Engineer: A lysine sits on one strand of this site, its long side chain ending in a positive charge. It belongs to a RidA family protein from Bradyrhizobium, and the binder is a nanobody.

Target: MVLGWQYTDPHPHVIVARPTQTLGSRASCHQRSPPVPYWHRRCYSKRSGPHAHRNIGLSMIKRVLPYEGLLHEVVEHDGVLYIGGIVPEDTSLDISGQANDVLGQLARLLETVGSDLAHVLQVTIYMTNLKEKAEFNAAWKAHFTATNLPARAAIGVADLGPGVRLEMTATAARIR

Starting binder: EVQLVESGGGLVQAGGSLRLSCVASGISFLSLLVAWYRQPPGNERDWVATIAGGMTRYADSVKGRFTVSRDNAKNTLYLQMNSLEPEDTATYYCWDYSYDIWGQGTLVTVSS

Folding the sequences together gives this model.
């Protein structure tokens, strides 16, 4: 009985191959602001007010805290913060100490970019020894409430460098 | 109307020092992440230094010579520039991450 369901397509009126026309582009590529990377400013769409159609979603990408010419520690787009990998500063600590170190770093970094742990959306934890996961989880719980726990995966890896027991990546929603 | 205004630029001999200031108005205080950038004549704007909460970071070309700091009571960001070299010649801008605003820039010229 696939046909009757097909469709995913049958319901086509959506699909229109119609192009998205829209709009917007028009206007917008004129003004400038202070010299930020060129492409960011020249084509920044100015959406103000309710129009027939609107925001085509071109918001600025902010990139802060460059590191060694290889990455930025935080990238923001559309109110979502993408946080680079965080490793402990003191690799002599046990897994609980390293977990507290990394989560403290995350909290401080989020504060500087207008967020906090309650607005963390997703976290991936890379651990060199998953047998330490229960001890990691105990430290983890001290930093969140039951209602603000993020989406999370903890994954075993072979190596993260000398003394490093975990590395963590995260995304968060910006508050302001 | 939030504004950032840089000052303290000028002409200085190589090996000399300058201190730049960036004063914010129209807001109660600068955000926790604020930064200095510079644009050498004819070139793109380059990152110089950031202060983010209690943390500071510097471009490799200025480490050990420049120090960023802030005075929250005066709503002011500073850049202390020591051991200046002709390659430091640029217009220097401050930037506030949360408000996404730039100052007008202050010109620093380092002569040999």
């Amino acid at each position: 009985m696939v046909l009757g369901w097909q469709y995913t397509d049958p319901h086509p009126h959506v699909i229109v191959a119609r192009p998205t026309q829209t709009l917007g582009s028009r206007a917008s590529c004129h003004q400038r602001s202070p010299p930020v990377p060129y492409w960011h400013r020249r084509c920044y769409s100015k959406r103000s007010g309710p129009h027939a159609h609107r925001n085509i979603g071109l918001s600025m990408i902010k990139r802060v805290l460059p590191y060694e010419g290889l990455l930025h520690e935080v990238v923001e787009h559309d109110g979502v913060l993408y946080i680079g990998g965080i490793v402990p500063e003191d690799t002599s600590l046990d897994i609980s100490g390293q977990a507290n170190d990394v989560l403290g770093q995350l909290a401080r970094l989020l504060e500087t970019v207008g967020s906090d742990l309650a607005h963390v959306l997703q976290v991936t934890i890379y651990m060199t020894n998953l047998k330490e996961k229960a001890e990691f989880n105990a430290a983890w719980k001290a930093h969140f409430t039951a209602t603000n726990l993020p989406a999370r995966a903890a994954i075993g890896v072979a190596d993260l460098g000398p003394g490093v027991r975990l590395e963590m990546t995260a995304t968060a929603a910006r508050i302001r | 109307e939030v504004q950032l205004v840089e000052s303290g630029g000028g002409l200085v001999q190589a090996g000399g020092s300058l201190r730049l200031s960036c004063v914010a108005s129209g807001i109660s205080f600068l955000s926790l992440l604020v930064a200095w950038y510079r644009q050498p004549p004819g070139n793109e704007r380059d990152w110089v230094a950031t202060i983010a909460g209690g943390m500071t970071r510097y471009a490799d070309s200025v480490k050990g010579r420049f120090t960023v700091s802030r005075d929250n009571a005066k709503n002011t960001l500073y850049l202390q520039m020591n051991s200046l070299e002709p390659e430091d010649t640029a217009t220097y801008y401050c930037w506030d991450y949360s408000y996404d605003i730039w100052g007008q820039g202050t010109l620093v010229t380092v002569s040999s």

Analyst: That lysine is K62, numbering each chain sequentially, with no antibody scheme. Nearby on the target are the nonpolar V64 and L65, the acidic E73 and E76, and a helix bearing E111, T112 and V113. Every structure and outcome here is a model prediction, so experiments could disagree.

Engineer: The binder's L33 rests on target V64 and L65, and its G53 grazes target T112. Would L33I with G53F make it better?

Analyst: Probably not; it is predicted to be far worse, with no reliable placement on the target. Isoleucine's earlier branch or phenylalanine's bulk may fit badly, but the two can't be separated.

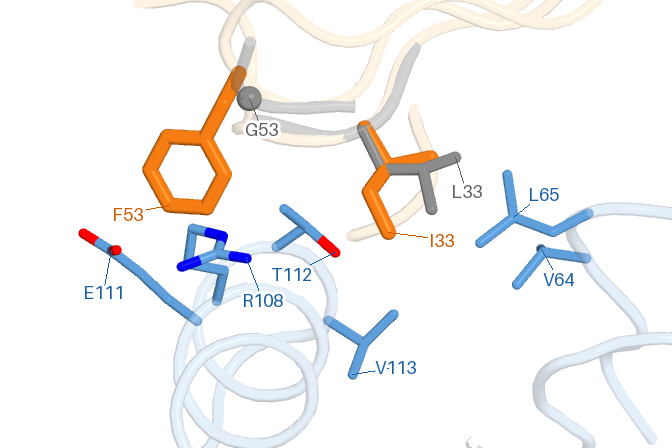
L33I and G53F near target V64, L65 and T112, with old side chains gray, new ones orange and target residues blue. Here and below, any dashes link polar atoms that lie close in one sampled model; some don't hold up in repeat predictions, and the text doesn't count them.

Engineer: In CDR3, D100 lies against target K62. Does D100G bind more tightly or more loosely than the parent?

Analyst: Neither, by prediction, so the parent stays. Glycine hardly reaches K62, the pose shifts, and the binder's W102 leaves target V36. The aspartate apparently contributes little, despite its opposite charge.

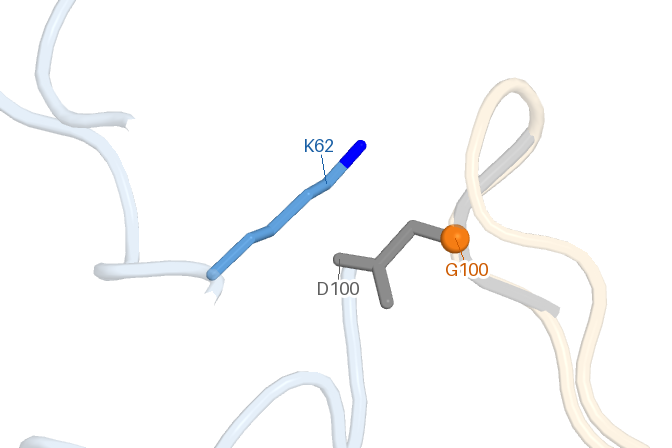
D100G beside target K62.

Engineer: The binder's Y97 lies across target K62, V64 and V113, hydrogen-bonding to E76 and, through its backbone, to K62. Y97D would impair recognition. True?

Analyst: True, and severely, in the prediction; no credible pose emerges. Aspartate likely fails to cover the valines and brings negative charge near E76.

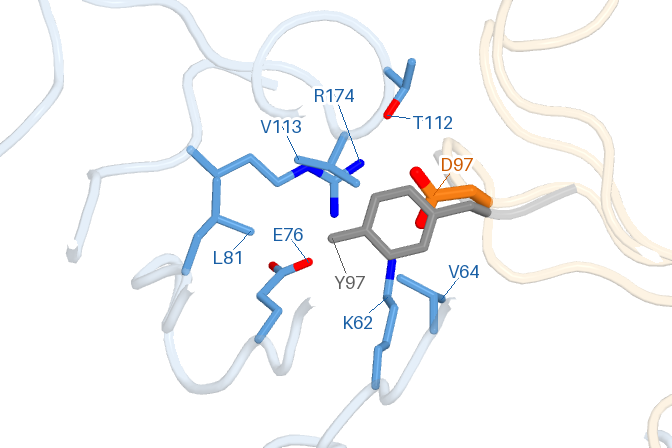
Y97D among target K62, V64, E76 and V113.

Engineer: The binder's S98 makes a backbone hydrogen bond to target R174. Can S98L with D100L, at the K62 contact, out-bind the parent?

Analyst: No, it is predicted to fall far short, without a dependable pose. Two leucines may be too greasy or bulky for this charged patch, though neither can be blamed individually.

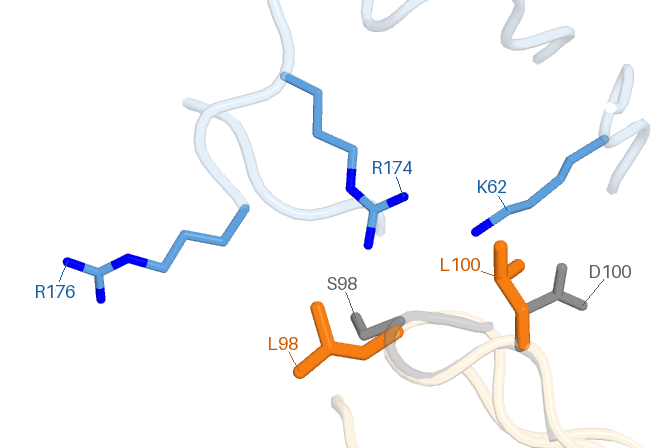
S98L and D100L near target K62 and R174.

Engineer: W95, also in CDR3, presses on target V64. What is the verdict on W95T: tighter, looser or the same?

Analyst: Looser, as modelled. Threonine keeps no lasting contact, and the binder sits differently. The large ring probably supplies nonpolar surface that a short side chain cannot.

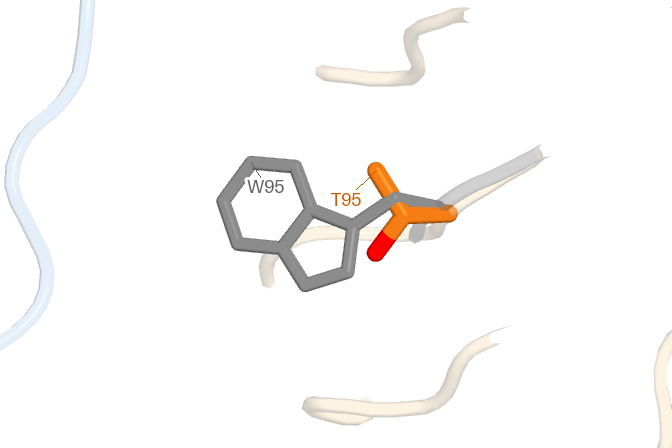
W95T, with no target residue close enough to draw.

Engineer: In CDR2, A52 leans on target T112, which G53 only brushes. Would A52M with G53S be an improvement?

Analyst: Probably not; the prediction is worse. Methionine reaches target L65 as well as T112, while serine still only brushes T112. The pose shifts and binder W102 loses target V36, so the longer side chain may be nudging the binder aside.

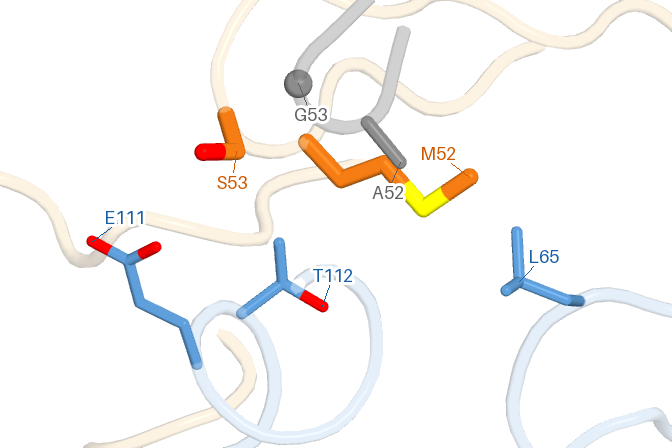
A52M and G53S near target L65, E111 and T112.

Engineer: Now G53S comes with S98D, changing the residues at target T112 and R174. Is binding tighter or looser?

Analyst: It is expected to be about the same. Serine settles against T112 and aspartate forms a salt bridge with R174, but the pose shifts and W102 again leaves target V36. Gains and losses may cancel. The result also hints that A52M was the previous round's burden.

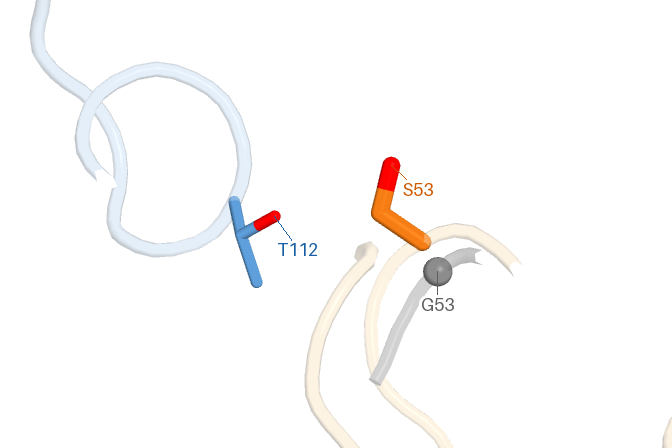
G53S beside target T112.

Engineer: The binder's R57 forms a salt bridge with target E73, and S98 has its backbone bond to R174. R57K with S98L would impair recognition. True?

Analyst: Not true; predicted recognition improves, and this becomes the parent. In a shifted pose, lysine keeps the salt bridge and also touches target W5 and L65, while leucine preserves the backbone bond. Lysine's flexible chain may suit that nonpolar neighbourhood, but neither mutation can take sole credit. Leucine is evidently tolerable at 98, which casts suspicion on D100L earlier.

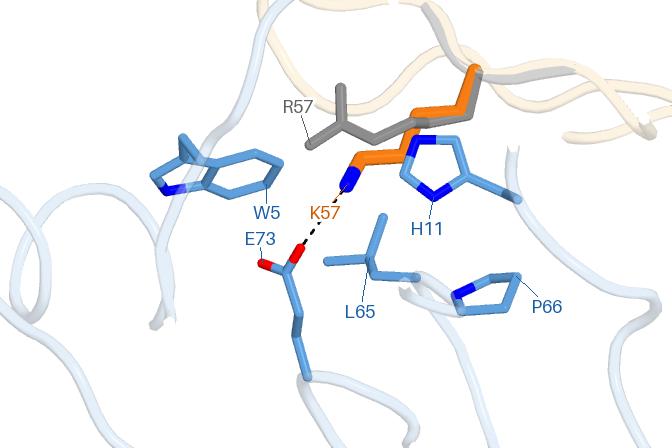
R57K near target W5, L65 and E73.

Engineer: The binder's A52 now skims target L65 and T112, and Y97 retains its contacts with K62, V64, E76 and V113. Can A52L with Y97W out-bind the new parent?

Analyst: No, it is computed to be far worse. Leucine packs against L65 and T112. Tryptophan adds target L81 and R174 but loses the hydrogen bond to E76, and as the pose shifts, binder L33 comes off L65. That lost bond or crowding might matter, but the richer contacts don't explain so large a drop.

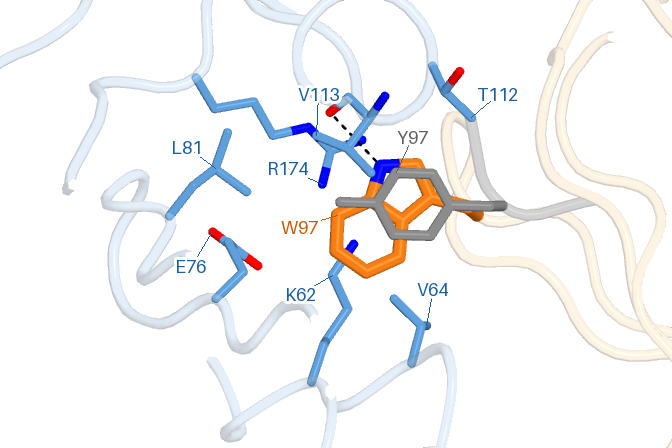
Y97W among target K62, V64, E76, L81, V113 and R174.

Engineer: G53 still only grazes target T112. What is the verdict on G53N alone?

Analyst: Tighter, by prediction, and it is carried forward. Asparagine lies against T112 and hydrogen-bonds to both it and E111, while a shift brings binder L33 onto T112 too. The amide seems to have the reach and polarity for this helix, where serine made no such bonds.

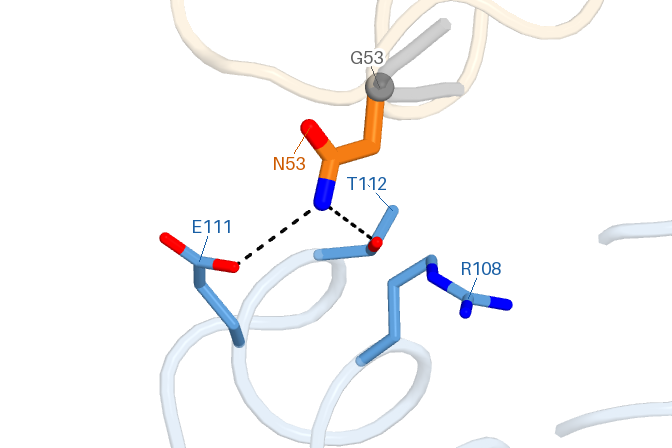
G53N near target R108, E111 and T112.

Engineer: S28, in CDR1, has no consistent contact with the target. Would S28P make the binder better?

Analyst: Probably not; predicted binding looks unchanged, and the parent stays. The pose differs, but proline makes no lasting contact either, which may be why it matters little.

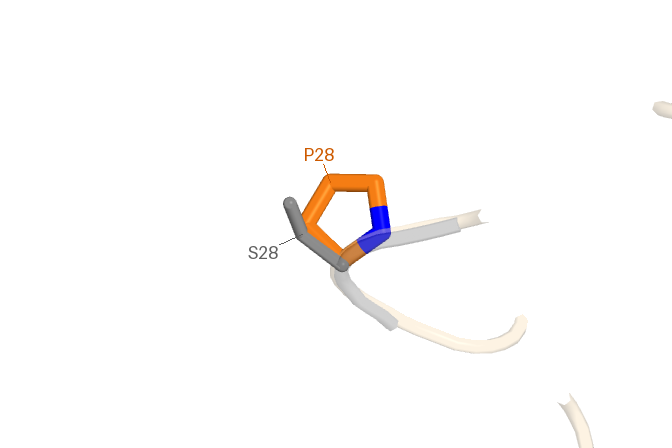
S28P, with no target residue close enough to draw.

Engineer: The binder's L32 rests on target E111 and T112, and D100 on K62. Does L32H with D100Y bind more tightly or more loosely?

Analyst: Far more loosely, the prediction says, with no trustworthy pose. Histidine may pack poorly on the helix, or tyrosine may crowd K62.

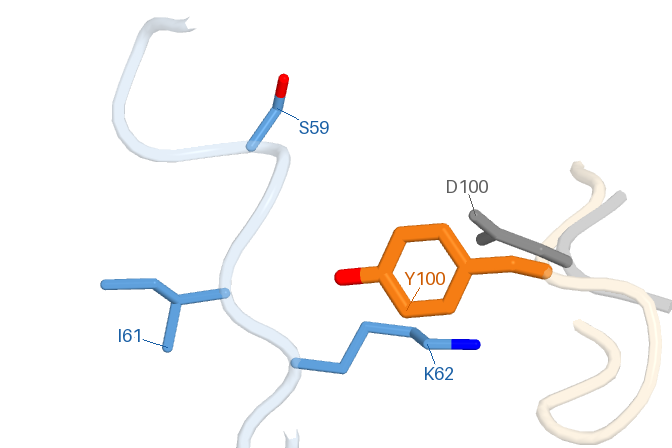
D100Y near target S59, I61 and K62.

Engineer: Next, Y97R joins D100Y, replacing both residues at target K62, including the ring over V64 and V113. This would impair recognition. True?

Analyst: True; predicted recognition is greatly impaired, and the binder finds no convincing position. Arginine could pair with target E76, but it lacks the ring and brings positive charge near K62 and R174. D100Y may share the blame.

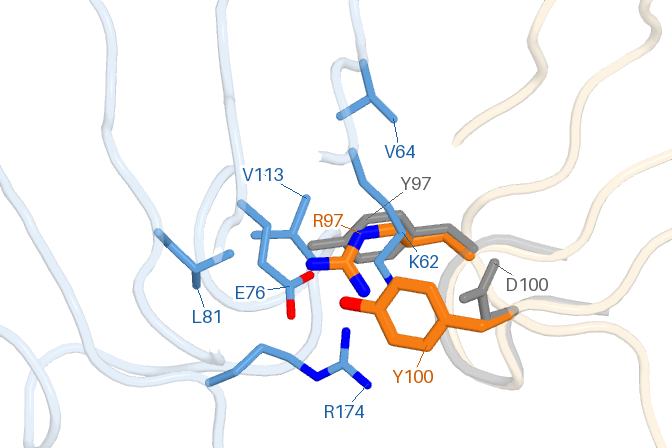
Y97R and D100Y near target K62, V64, E76 and R174.

Engineer: The binder's M55 began on target L65, but in this parent neither it nor S28 holds a contact. Can S28P with M55R out-bind the parent?

Analyst: No, the prediction is a tie, so neither is kept. Proline stays clear, and arginine forms a salt bridge with target E73. The pose shifts, adding hydrogen bonds from binder N53 to target R108 and binder K57 to target P66. Since K57 already pairs with E73, a second charge may add little.

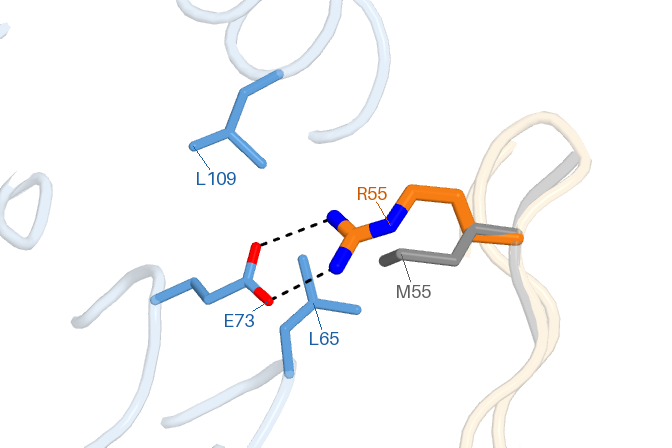
M55R near target L65, E73 and L109.

Engineer: The binder's K57 touches target L65 and E73, and Y97 spans K62, V64, E76 and V113. What is the verdict on K57R with Y97N?

Analyst: Much looser, as predicted, with no reliable pose. Arginine at 57 was compatible with the starting pose, so losing tyrosine's broad ring is the likelier cause.

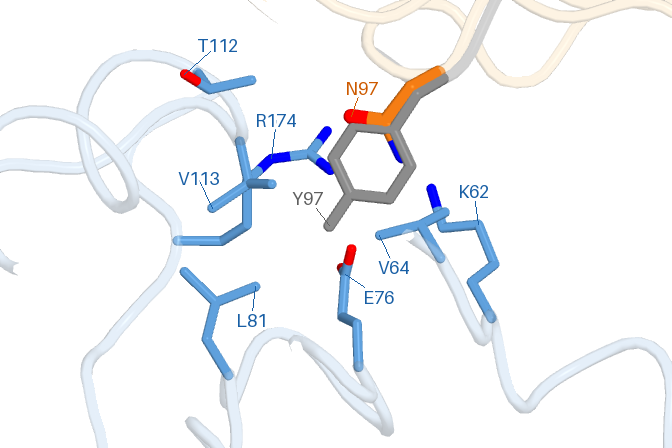
Y97N among target K62, V64, E76 and V113.

Engineer: Which design comes out best?

Analyst: The one carrying R57K, S98L and G53N. It is predicted to be far better than the start, with moderate confidence in its interface.

Final binder: EVQLVESGGGLVQAGGSLRLSCVASGISFLSLLVAWYRQPPGNERDWVATIANGMTKYADSVKGRFTVSRDNAKNTLYLQMNSLEPEDTATYYCWDYLYDIWGQGTLVTVSS

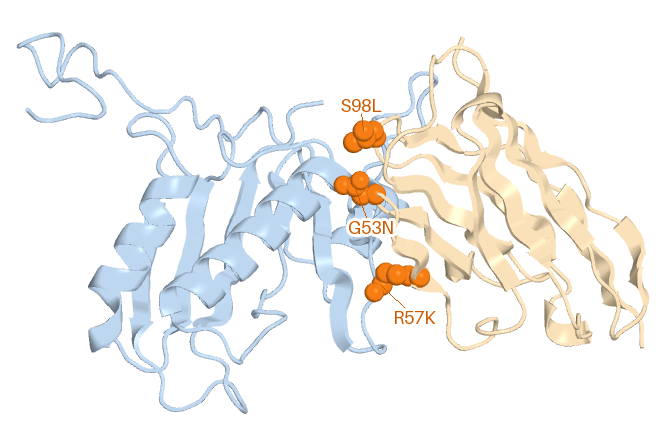
The final complex, target pale blue and binder pale orange, with side chains that differ from the start as orange spheres.

Engineer: So what does this target want from a binder?

Analyst: The predictions favor tyrosine at binder position 97, covering target K62, V64 and V113 while bonding to E76, with a large ring at 95 alongside. They favor a polar amide at 53 for target E111 and T112. Lysine at 57, pairing with target E73, works together with leucine at 98, which touches V113 and keeps the backbone bond to R174. The binder's L32, L33 and W47 complete the nonpolar contact.

They disfavor replacing Y97 or shrinking W95. Larger residues at 52 or 100 and substitutions at 32 or 33 also look risky, though these only appear alongside other mutations. Extra salt bridges bring no clear predicted gain, and more contacts need not mean a better fit.